Tuning a minibinder against Hydra PPOD2

Target, the short form of PPOD2 peroxidase from Hydra vulgaris (possibly one domain of it): MKFKAKMKLCILFMMVTSLFAKEKRATLVHKVAIKALVNGLFVCAEKAGKQSLRANRAQIGPWETFEISFSDSQTLTLKSFANGKFVCAEKNGQFPLIANRDQAGPWETFTIVPNKEGVALKSHANGKFVTAENAGKSYLIANRDNADIWERFVIIYL

Starting binder, 66 residues in four helices: DPKEKLEKIAEEDPKLAHIALHYFMQFGMPDPSEELKYMPKGKRKKVKKVVKIFRDYAKELEKLLQ

Structure prediction before any mutation:
Amino acid sequence: MKFKAKMKLCILFMMVTSLFAKEKRATLVHKVAIKALVNGLFVCAEKAGKQSLRANRAQIGPWETFEISFSDSQTLTLKSFANGKFVCAEKNGQFPLIANRDQAGPWETFTIVPNKEGVALKSHANGKFVTAENAGKSYLIANRDNADIWERFVIIYL
Amino acid sequence: DPKEKLEKIAEEDPKLAHIALHYFMQFGMPDPSEELKYMPKGKRKKVKKVVKIFRDYAKELEKLLQ
């Protein structure tokens, strides 16, 4: 029953997103903050982006603000306002996420996936979901096969 | 017709349509009022209106899927 409900939600999402097929070539860019559902805190590019991302801030400032760019309805990159760098799943996602790249390749690319409440982010580096490890007390890292509460985020459009 | 309304909005204001789609996707049926407080009141009202149209369209699609 719950598996079929998730499948139905995914099918509805795909059908609804087909409305944007004409605009597929146009990149849609937004200013956002990202909130981890596990603790209700905003993802921060710590030390002006010099440290890995953590969901530990109650307020949105430049270090919690990202430019999200969609190349299609689900494929995206994140550039930190802290330093103008792309968020990277370092070493094929083996290391925590950090905003340190000038260019966006597979390690900087994510797929947004519906997930009951919020969304999950799957890294193109390794096909794994981004998690706010240790209930958000640790860095964000793309190392989970499934998306449960630690892997759920809310994209807040500014 | 919600499909036609959404197609027109997506053509005329693709950013608005995209924001509304993503809030619809992230919350399904719940009201995103808390998440919308980070944007100006006028924009919040527009987003809420389009989210409702997405909900209407999703209800039509659910009938087609059973």

The site combined a largely hydrophobic target helix, including L12, M15, V16 and L19, with a surface of strands and loops bearing H30, F70, I112, G118 and V154 through L158. Binder helix 2 reached both regions, helices 1 and 4 lay against the target helix, and helix 3 sat near target I156.

All structures and binding outcomes here were predicted, and none was checked by experiment. Each variant was built from and compared with the reference, the best design up to that point. Edited positions always belong to the binder.

1. The first variant combined E to D at position 11, M to A at position 25 and E to D at position 35, and it ranked worse. In helix 2, M25 had lain against target F13, I112 and P114, whereas alanine reached only F13. D35 preserved the salt bridge to target K35, and position 11 hardly met the target in either form. Lost hydrophobic packing was a plausible cause, though no edit was tested alone.

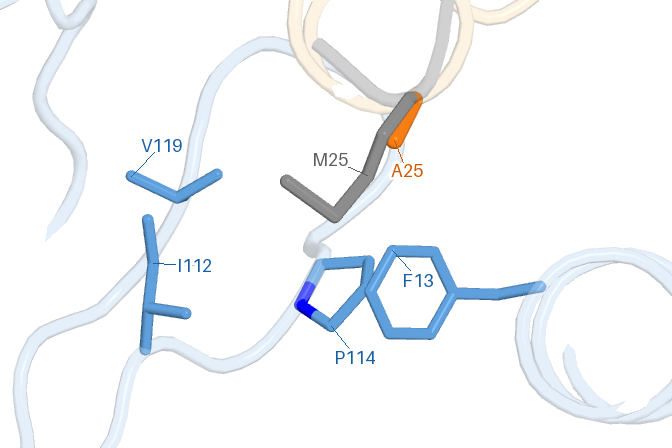
M to A at position 25, with the old side chain in gray, the new one in orange, and target F13, I112, P114 and V119 in blue. The close-ups each come from a single predicted structure, whose polar contacts are dashed; some don't hold up in repeat predictions, and the text doesn't count them.

2. With L to R at position 61, computed binding was essentially unchanged. This helix 4 leucine had touched target M15, while arginine found no lasting partner, and binder L65 also left target I11. These contacts apparently contributed little, and the reference kept its leucine.

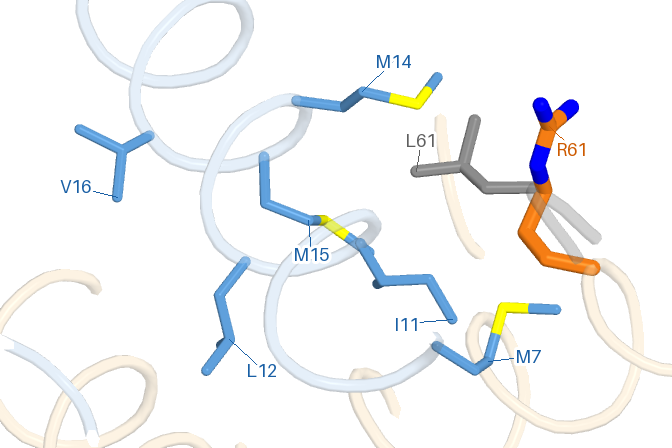
L to R at position 61, beside target I11, L12, M14 and M15.

3. Together, E to L at position 35, F to L at position 54 and E to Y at position 62 decreased predicted affinity. L35 lay against target V154 and I156 but could not form the salt bridge to target K35. In helix 4, the smaller L54 only grazed target V16, where phenylalanine had packed, and Y62 made glancing contact at most. Either loss could have mattered.

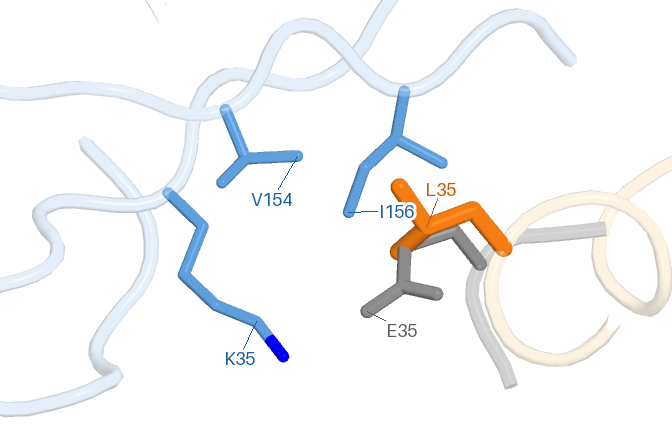
E to L at position 35, near target K35, V154 and I156.

4. Changing H to I at position 22 strengthened the modelled interaction. Histidine had sat among target F70, I112 and Y157, hydrogen bonding to the tyrosine. Isoleucine gave up that bond, kept those neighbors and added target I155. Nearby, binder H18 switched its hydrogen bond from target H30 to the backbone of target S73. A branched hydrocarbon probably suited this greasy pocket better than a polar ring. The variant became the reference.

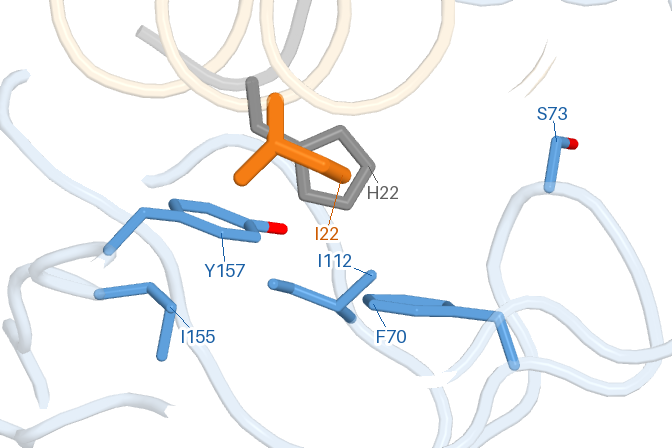
H to I at position 22, among target F70, I112, I155 and Y157.

5. After Q to K at position 26, computed binding went down sharply. This helix 2 glutamine had nestled against target G118, V119, V154 and I155, with a main-chain hydrogen bond to G118 and another bond to the backbone of I155. Lysine lost both bonds and touched only target E117 and G118. A neutral amide can both donate and accept hydrogen bonds, and it likely fitted this niche in a way a longer, charged side chain could not.

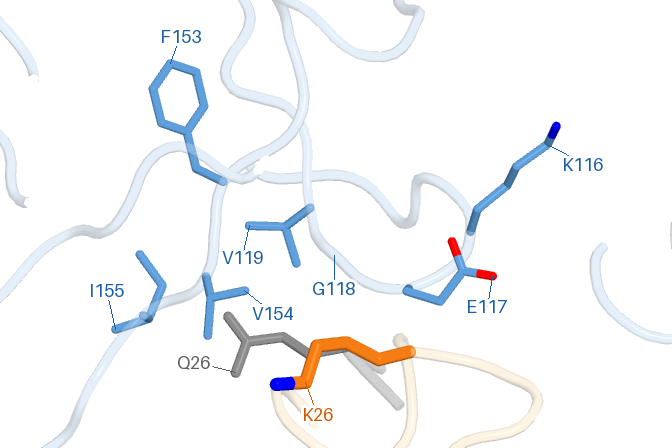
Q to K at position 26, with target E117, G118, V119, V154 and I155.

6. Pairing I to Y at position 22 with M to V at position 25 was expected to reduce affinity. Y22 lost target I155, gained target F13 and bonded to the backbone of target S73, which binder H18 no longer did. V25 retained target F13 and P114 but fell short of I112, V113 and V119. The bulky ring, the short valine or both may have been responsible.

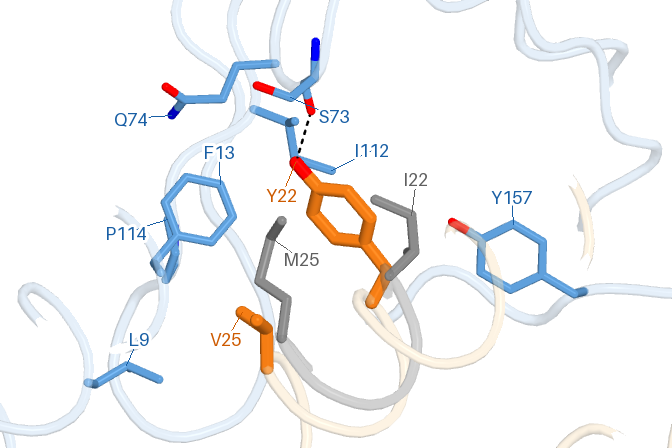
I to Y at position 22 and M to V at position 25, near target F13, S73, I112, P114 and Y157.

7. A variant with K to F at position 3 and L to F at position 6 ranked worse. Both helix 1 positions had touched target L19. F3 added target M15 and F6 added target V16 and F20, while binder H18 moved from target S73 back to a bond with target H30. The extra contacts did not explain the decline, although the rings may have nudged helix 2.

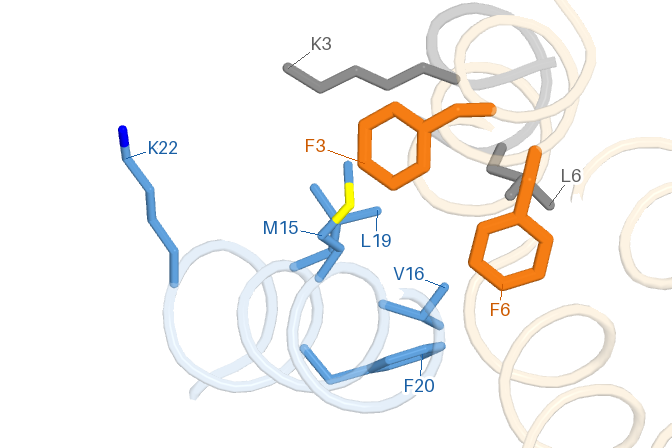
K to F at position 3 and L to F at position 6, by target M15, V16, L19 and F20.

8. Predicted affinity increased with K to S at position 15, M to L at position 25 and I to L at position 53. At the start of helix 2, K15 had touched target H30 and bonded to the backbone of target V29; serine bonded to H30 directly. L25 kept only target F13 and P114, much as valine had, and position 53 stayed off the interface. The contacts singled out no cause, and all three edits entered the reference.

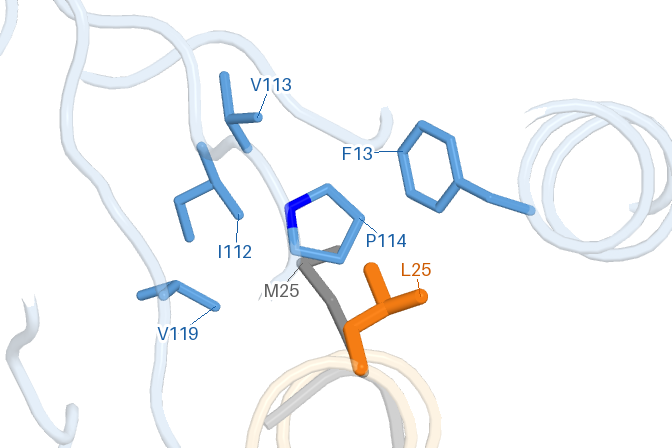
M to L at position 25, facing target F13, I112, P114 and V119.

9. Combining S to N at position 15 with I to H at position 22 made the modelled interaction much weaker. N15 touched target H30 without serine's hydrogen bond. H22 recovered its bond to target Y157, while binder H18 again abandoned target S73. This agreed with the earlier preference for isoleucine, though asparagine may have shared the blame.

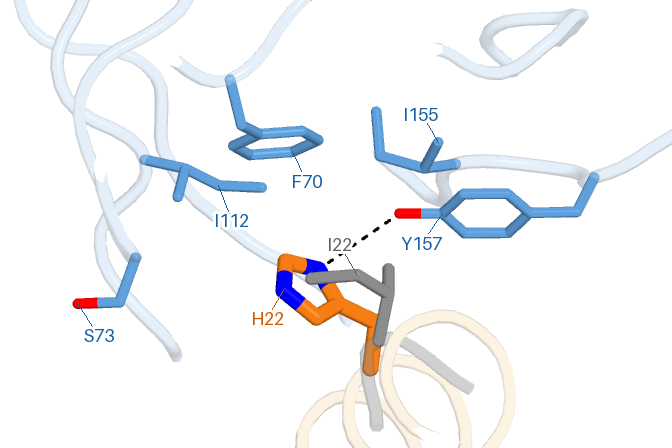
I to H at position 22, shown with target F70, S73, I112 and Y157.

10. With E to S at position 35, F to P at position 54 and A to G at position 58, the design ranked far worse. F54 had rested on target V16 and F20, and A58 on target L12, while E35 had by now only brushed the target. None of the replacements held a contact, and the binder shifted. Proline interrupts a helix's hydrogen bonds and glycine loosens its backbone, so helix 4 may have been destabilized.

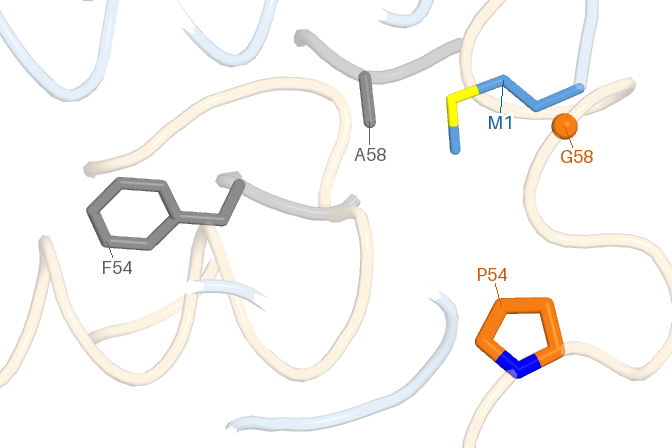
F to P at position 54 and A to G at position 58, with the old binder overlaid on the new pose and target M1 drawn.

11. Replacing Y with W at position 23 lowered computed binding. The helix 2 tyrosine had leaned on target Y157 and hydrogen bonded to its backbone, whereas tryptophan kept no stable contact. The larger ring lacks a hydroxyl and presumably could not reproduce that geometry.

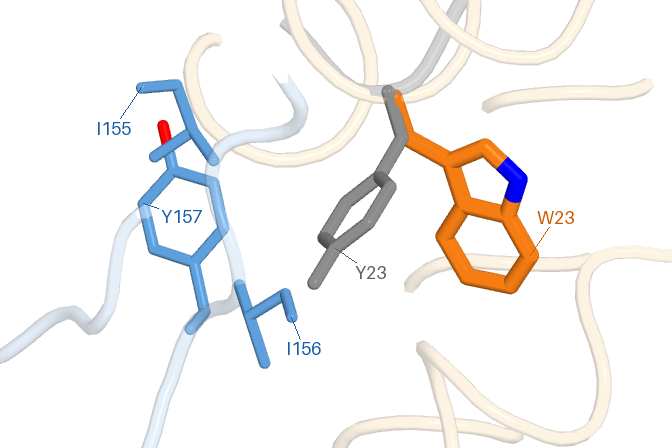
Y to W at position 23, next to target I155, I156 and Y157.

12. M to L at position 39 plus G to E at position 42 left predicted affinity about level. In the loop after helix 3, leucine touched target Y157 as methionine had. Position 42, in helix 4, stayed clear of the target in both forms. Neither edit was kept.

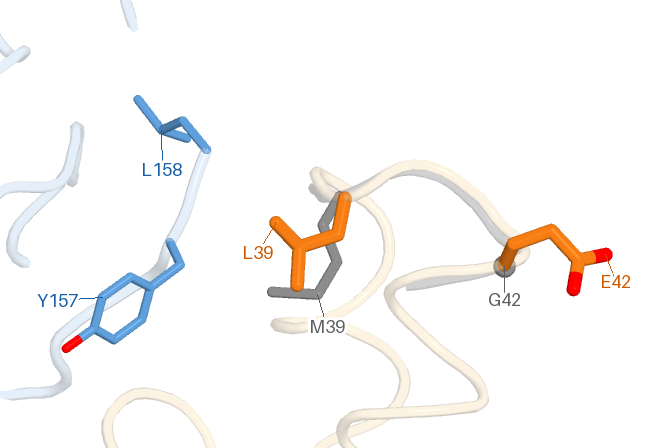
M to L at position 39 and G to E at position 42, near target Y157 and L158.

13. On its own, M to L at position 39 ranked about the same as the reference. Leucine reached target L158 as well as Y157, to no evident benefit. Either hydrophobic side chain seemed adequate here, and methionine stayed.

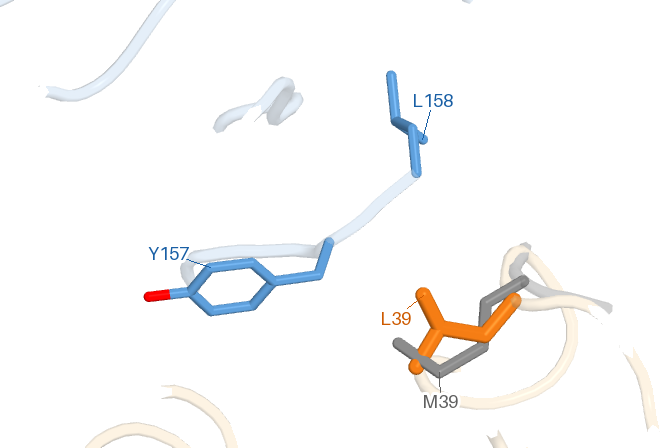
M to L at position 39, alongside target Y157 and L158.

14. L to Y at position 21 with R to Q at position 55 was expected to enhance affinity. In helix 2, leucine had touched target T17 and F20, while tyrosine spanned target L12, V16 and F20. Binder E7 gained a hydrogen bond to target S18, and binder S15 lost its bond to target H30. Position 55 had no lasting contact either way. Broader coverage of the target helix was the likelier explanation, although it was not isolated. Both edits were carried forward.

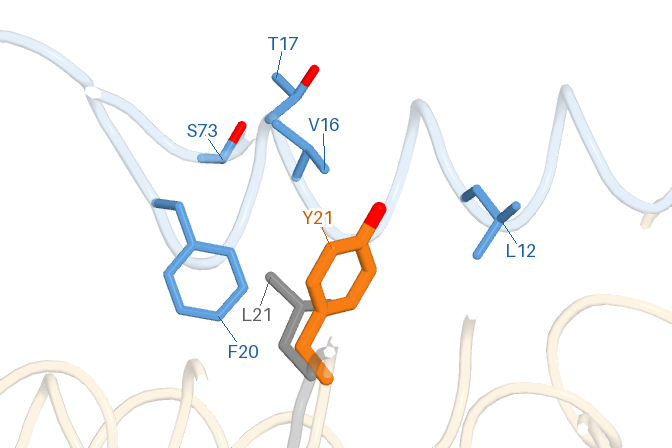
L to Y at position 21, against target L12, V16, T17 and F20.

15. The modelled interaction got weaker with S to H at position 15. Serine had only skimmed target L28 and H30, while histidine packed against both and hydrogen bonded to H30. These added contacts did not account for the result.

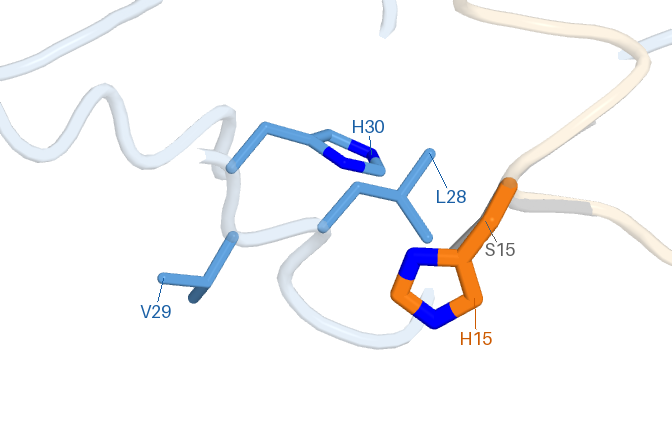
S to H at position 15, beside target L28, V29 and H30.

16. E to T at position 11 made little difference to computed binding. Neither side chain engaged the target steadily from this spot in helix 1, and the reference was retained.

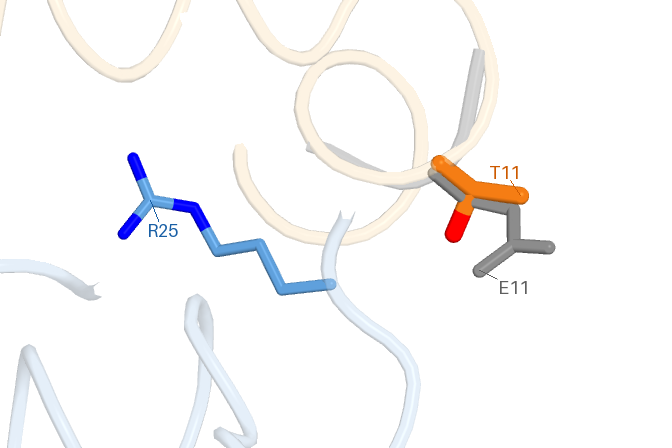
E to T at position 11, with target R25.

17. Predicted affinity decreased steeply with A to M at position 17, H to I at position 18 and E to Q at position 35. H18 had contacted target F20, L28, F70 and S73, bonding to the S73 backbone, but isoleucine met only target L19 and F20. Position 17 moved from target F20 to M15 and L19, and position 35 stayed marginal. The binder shifted, perhaps because methionine crowded the space or because the histidine anchor was gone.

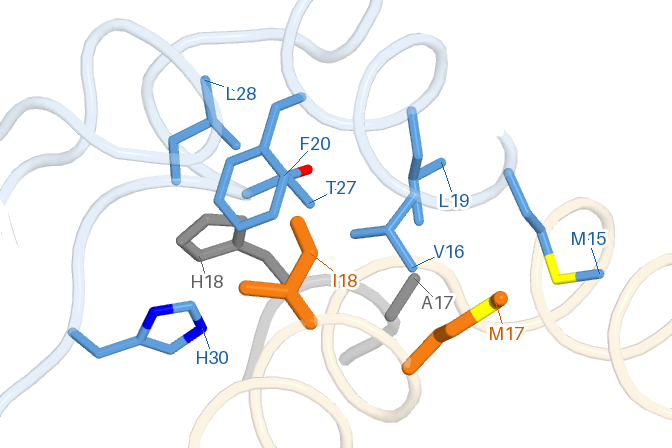
A to M at position 17 and H to I at position 18, near target M15, L19, F20, L28 and H30.

The best design overall was variant 14, which ranked far better than the start and had a confidently predicted interface. It carried K to S at position 15, L to Y at position 21, H to I at position 22, M to L at position 25, I to L at position 53 and R to Q at position 55.

Final sequence: DPKEKLEKIAEEDPSLAHIAYIYFLQFGMPDPSEELKYMPKGKRKKVKKVVKLFQDYAKELEKLLQ

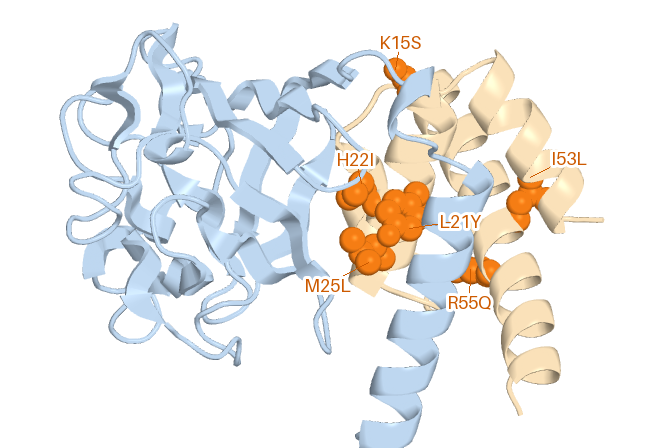
The final complex, with the target in pale blue, the binder in pale orange and side chains differing from the start as orange spheres.

The predictions favored an interface carried by binder helix 2. Single edits gave the firmest guidance: isoleucine over histidine at position 22, among target F70, I112 and Y157; glutamine at 26, bonding to the backbone of target G118 and I155; tyrosine at 23, against target Y157; and serine over histidine at 15. Combined edits suggested tyrosine at 21 across the target helix, leucine at 25 near target P114, alanine at 17, histidine at 18 reaching target S73, and phenylalanine at 54 in an intact helix 4. Positions 11, 39, 42 and 61 tolerated the substitutions tried. The predictions argued against lysine at 26, tryptophan at 23 and, less directly, short side chains at 25, phenylalanines at 3 and 6, and helix breakers at 54 and 58. Overall, they favored well-fitted hydrophobic side chains and hydrogen bonds to the target's backbone over bulk added for extra contact.